Side-chain swaps in a minibinder against an Erysipelotrichaceae single-stranded DNA-binding protein

The starting design is a 92-residue minibinder that lays its third strand along the N-terminal strand of its target, a single-stranded DNA-binding protein from Erysipelotrichaceae. All structures here, and the binding outcomes drawn from them, are computed rather than measured.

Target sequence: MNLFCVVGEIEQKPELKETANGLKVAEVTLKVQRPFVNSEGYYDYDYIPIEMWRGAAETLCAVAEHGTWISAKGRISTRNHEKDGRTYINPVFIAENVKYLK

Starting design: GDDAEFYYYEELEDGGIDYVISFIFAPDGNPGIQIFVSYDDDEQEKKAEKKLVRFLKRALAEAEESEEDYDKLKKAIKAMLSLFLDDDDIVN

Binder residues I33, I35, V37 and Y39 form backbone hydrogen bonds with target V7, C5, L3 and M1, respectively. From the same strand, F36 reaches target F4, I76 and F93. The binder's second helix sets A76, M80 and F84 against target V7, C5 and L3, with binder L83 near target K73 and N97.

The first variant swaps N to H at position 30, Y to R at 39, D to N at 41 and F to Y at 84, and is predicted to bind far more loosely than the start. It cannot be placed reliably on the target. Binder Y39 and F84 originally meet target L3, so added polarity there may be harmful, though no swap is isolated.

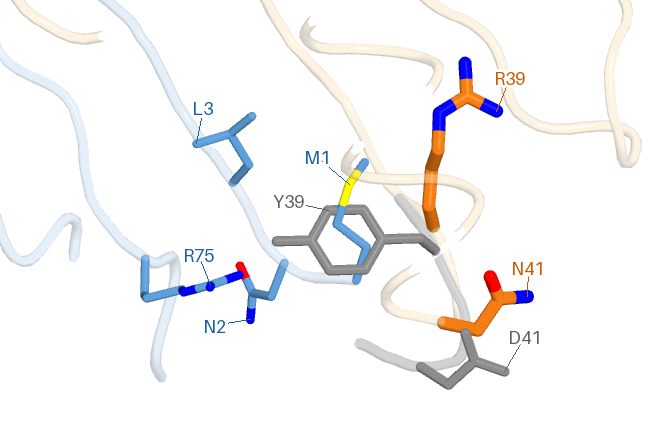
Y to R at position 39 and D to N at 41, with old side chains gray, new ones orange, and target M1, N2, L3 and R75 blue. These views use one predicted model apiece and draw its polar contacts as dashes; a bond that most other predictions lack is treated as absent in the text.

The mutant with F to M at position 23, D to Y at 40, E to D at 49 and A to I at 76 should bind far less avidly than the start. Its placement is uncertain. Of these residues, only A76 sits closely against the target, at V7, where isoleucine may be too bulky.

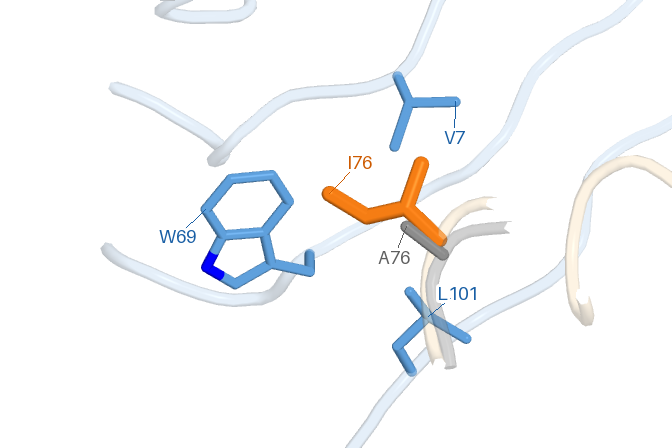
A to I at position 76, with target V7, W69 and L101.

The variant with Y to F at position 39 and D to T at 41 is predicted to bind better and becomes the best design so far. Binder F39 keeps the backbone pairing and the contacts with target M1, N2 and L3, but loses hydrogen bonds to target N2 and R75. Position 41 still only grazes target M1. The hydroxyl thus appears dispensable, although either swap could supply the gain.

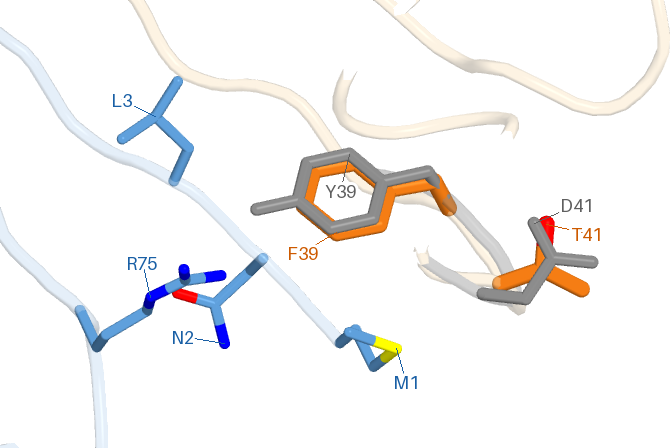
Y to F at position 39 and D to T at 41, with target M1, N2, L3 and R75.

With F to L at position 39 and K to R at 75, the modelled binder engages the target far less strongly than the best design so far. No dependable complex emerges. Binder K75 only brushes target L101, so losing the ring beside target M1 and L3 is the likelier cause.

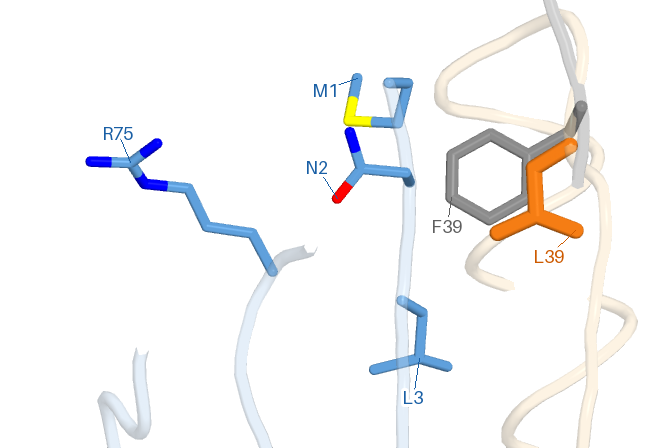
F to L at position 39, with target M1, N2, L3 and R75.

Should F to L at position 36 be adopted, the target is expected to be held about equally tightly. Leucine only skims target F4 and I76, which the ring contacts closely, suggesting that this patch tolerates a smaller hydrophobic residue. The binder keeps F36.

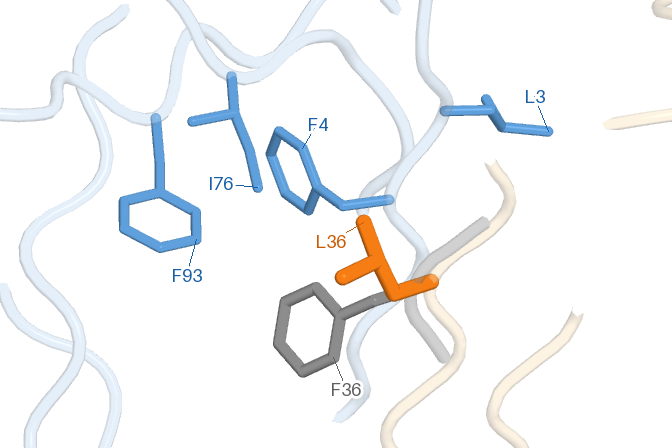
F to L at position 36, with target L3, F4, I76 and F93.

The next swap is L to S at position 83, and the result is a much tighter predicted binder, which is carried forward. Leucine spreads across target S71 to K73 and N97 to K99, whereas serine contacts just K73 and N97 and hydrogen bonds to the latter. A small polar residue plausibly suits these polar neighbours and lets the helix settle, as binder A76 now also reaches target W69.

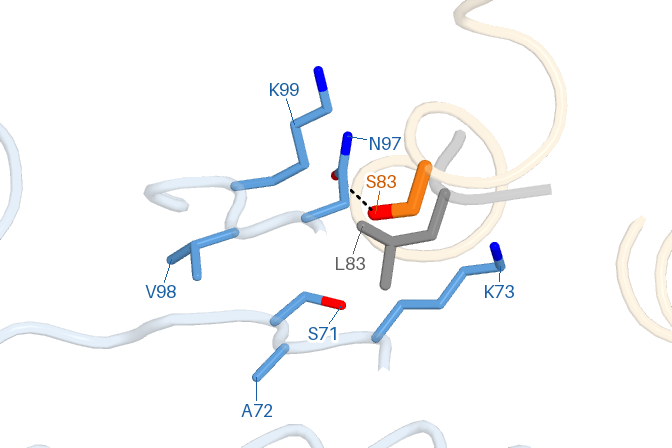
L to S at position 83, with target S71, K73, N97 and K99.

The mutant with E to M at position 49, K to R at 72, A to V at 76 and D to K at 89 should bind far less avidly than the best design so far. Position 49 trades a salt bridge with target K73 for contact with target L3, and positions 72 and 76 lose target W69. Binder K89 also brings a positive charge near target R75. Poorer charge matching may contribute, despite a new bridge from binder D87 to target K73.

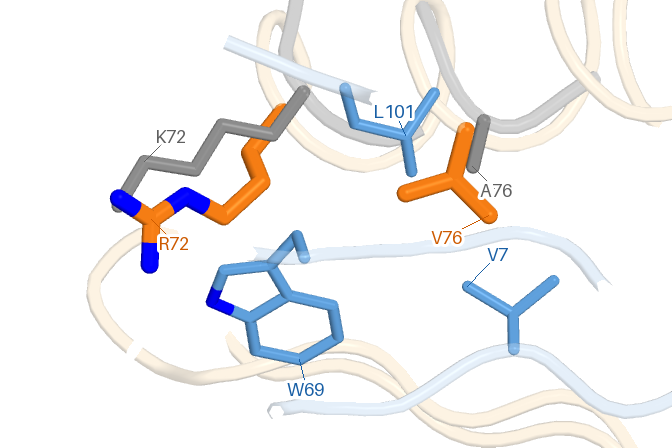
A to V at position 76 and K to R at 72, with target V7, W69 and L101.

The variant with I to W at position 33 and A to W at 79 is predicted to bind far worse, with no clear docking arrangement. The original residues lie against target V7 and L101, respectively, where there may be too little room for tryptophan.

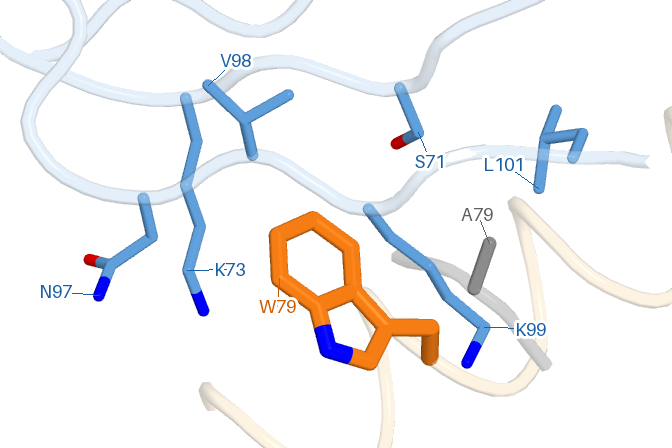
A to W at position 79, with target S71, K99 and L101.

With F to Y at position 39, K to Y at 72, D to P at 86 and D to A at 89, the modelled binder engages the target much less strongly. Binder Y39 regains its hydrogen bonds but loses target L3, and position 72 leaves target W69. Proline removes a salt bridge to target K99 and may distort the helix. These effects cannot be separated.

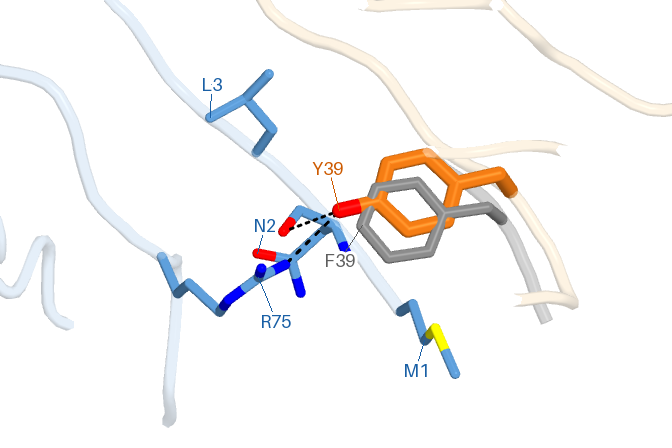
F to Y at position 39, with target M1, N2, L3 and R75.

Should E to K at position 45 be adopted, the predicted hold on the target stays about the same. The salt bridge to target R75 disappears, as does the hydrogen bond from binder S83 to target N97. New contacts, including a bridge from binder D87 to target K73, may compensate. The swap is not kept.

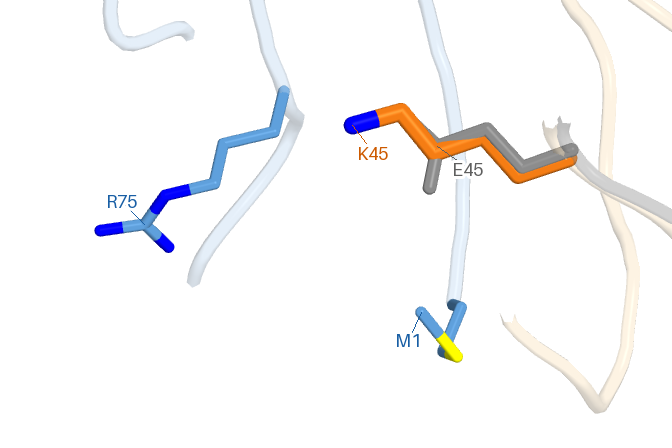
E to K at position 45, with target M1 and R75.

Evaluated alone, F to Y at position 84 gives a far looser predicted binder with no reliable placement. Phenylalanine rests against target L3, C5 and K73, and an added hydroxyl probably crowds this largely nonpolar site or is buried without a partner. This swap could also account for the first variant's result.

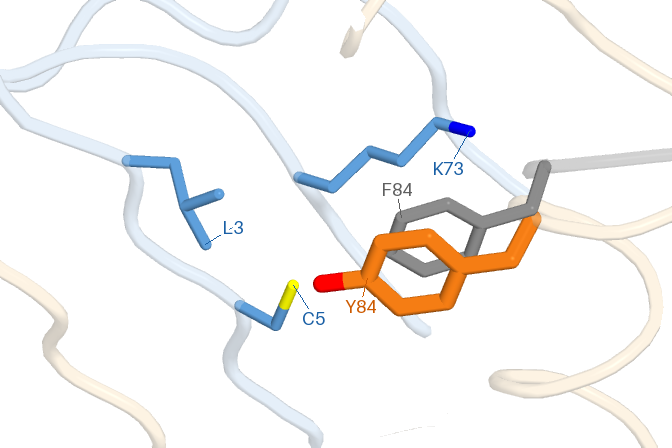
F to Y at position 84, with target L3, C5 and K73.

The mutant with I to V at position 24, D to E at 42, M to E at 80 and S to F at 82 should bind far less avidly. Its binding mode is unresolved. Binder M80 covers target C5, so burying a charge there is one plausible cause.

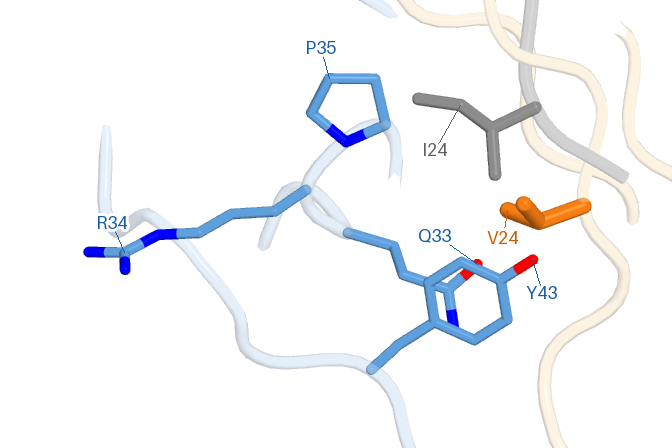
I to V at position 24, with target Q33, R34, P35 and Y43.

The variant with F to V at position 39 is predicted to bind far worse. Valine retains the backbone bond and contact with target M1 but no longer reaches target N2 or L3. Binder F84 also loses target L3, and binder F36 loses target I76. Strand pairing apparently needs the support of a ring here.

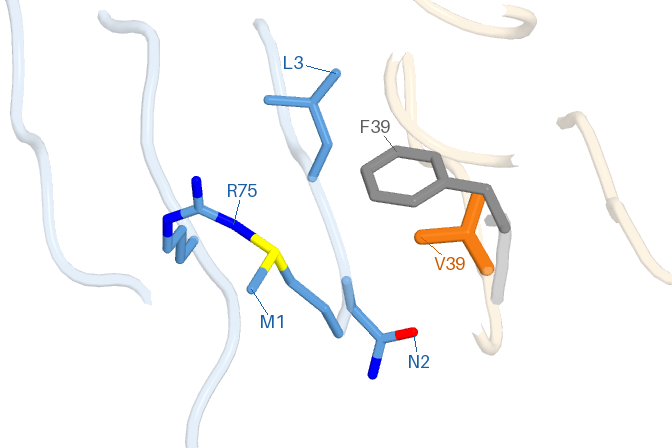
F to V at position 39, with target M1, N2, L3 and R75.

With D to N at position 2, A to G at 26, F to Y at 36 and D to E at 87, the modelled binder engages the target more strongly and becomes the best design so far. Binder Y36 keeps target F4, I76 and F93 and adds V6, while the other swapped residues make little or no contact. Tyrosine is the most visible explanation, but its contribution is not isolated.

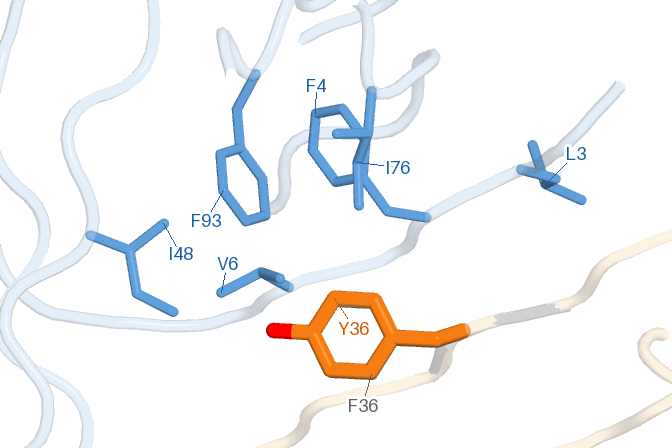
F to Y at position 36, with target F4, V6, I76 and F93.

Should I to M at position 24, P to L at 31, T to V at 41 and K to I at 72 be adopted, the target is expected to be held far more weakly. No trustworthy complex results. The swaps may disturb the fit of binder I24 against target R34 and P35, or of binder P31 against target W69.

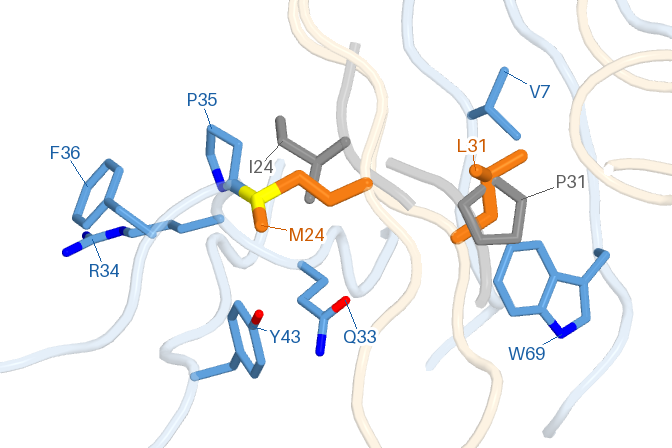
I to M at position 24 and P to L at 31, with target R34, P35 and W69.

The next swap is E to W at position 49, and the result is a much looser predicted binder. The salt bridge to target K73 is lost, and tryptophan finds no lasting contact in return. New contacts elsewhere, with target P35 and E9, do not make up the difference, suggesting that this charge pair matters.

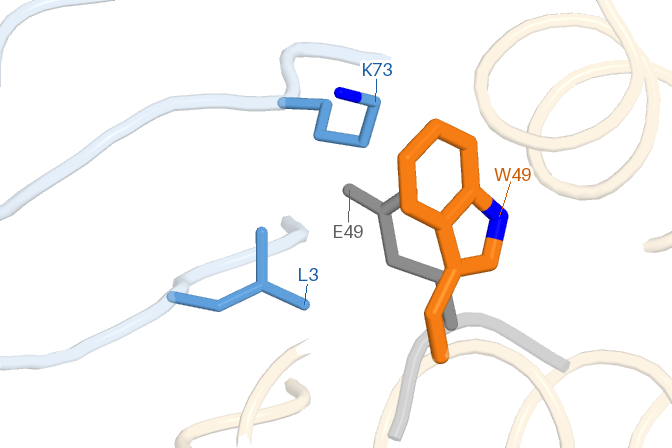
E to W at position 49, with target L3 and K73.

The mutant with I to P at position 24, P to F at 27, N to Q at 30 and E to T at 45 should bind far less avidly, and its position on the target is uncertain. The original residues contact target R34, P35, Y43, W69 and R75. Proline lacks a backbone amide hydrogen and may disrupt the binder's second strand at position 24.

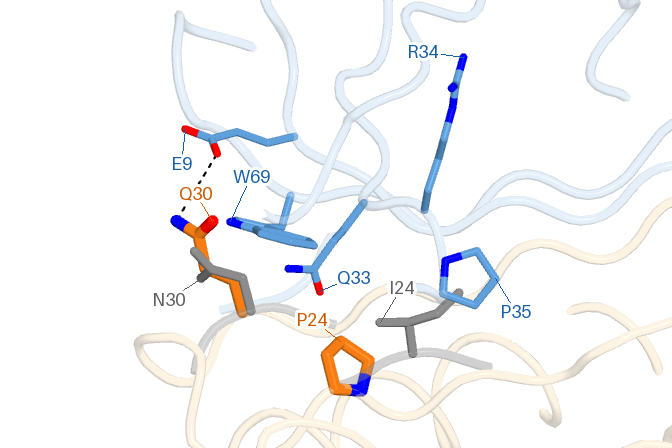
I to P at position 24 and N to Q at 30, with target R34, P35 and W69.

The variant with only N to Q at position 30 is predicted to bind about as well and is not retained. Both amides lie against target W69, which points to the other swaps as the source of the preceding loss.

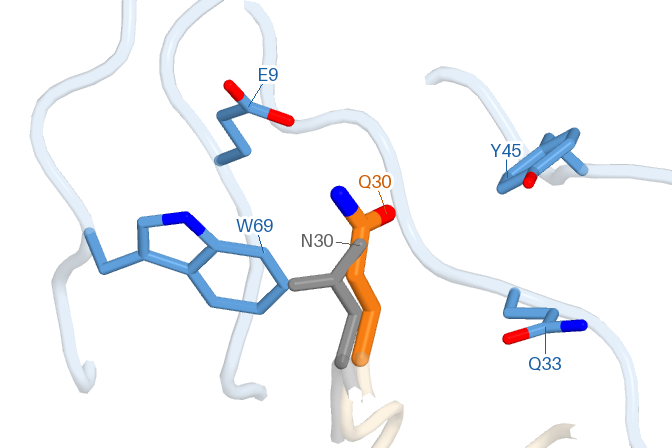
N to Q at position 30, with target E9, Q33, Y45 and W69.

With I to V at position 24, Y to F at 36, A to T at 76 and M to Q at 80, the modelled binder engages the target far less strongly and has no well-defined placement. Phenylalanine serves at position 36 in earlier designs, so likelier causes are added polarity against target C5, V6 and V7, or reduced reach toward target R34 and P35.

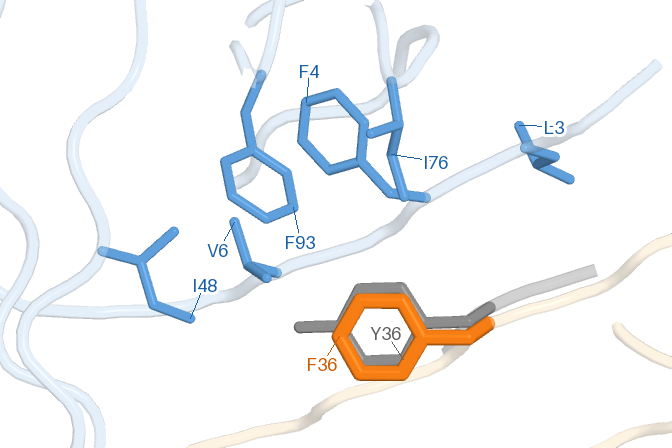
Y to F at position 36, with target F4, V6, I76 and F93.

The best design overall carries D to N at position 2, A to G at 26, F to Y at 36, Y to F at 39, D to T at 41, L to S at 83 and D to E at 87. It is predicted to bind far better than the start, with a confidently modelled interface.

Final design: GNDAEFYYYEELEDGGIDYVISFIFGPDGNPGIQIYVSFDTDEQEKKAEKKLVRFLKRALAEAEESEEDYDKLKKAIKAMLSSFLDEDDIVN

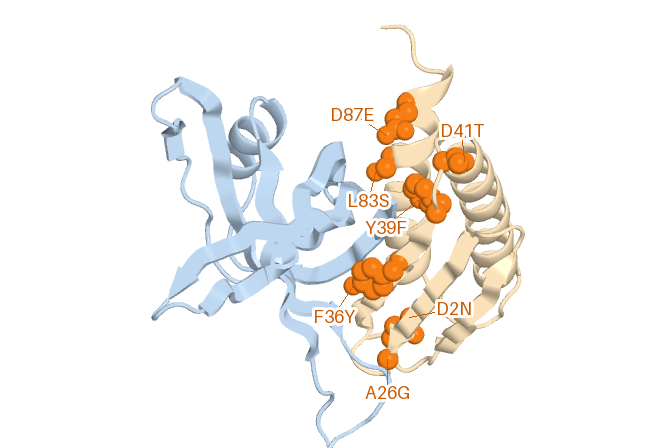
The final complex, with the target pale blue, the binder pale orange and side chains that differ from the start as orange spheres.

The predictions favor a binder that pairs positions 33, 35, 37 and 39 with the target's first strand and surrounds that pairing with well-fitted hydrophobic side chains. They prefer phenylalanine at 39 and 84 around target L3, small polar serine at 83 beside target N97, and glutamate at 49 opposite target K73. Position 36 accepts leucine or phenylalanine, with tyrosine possibly best, while 30 tolerates glutamine and 45 tolerates lysine. The predictions argue against a smaller aliphatic residue at 39, a hydroxyl at 84, leucine at 83 and tryptophan at 49. On the weaker evidence of combined swaps, they also favor keeping binder I24, P31, I33 and M80 and avoiding bulk at 76 and 79.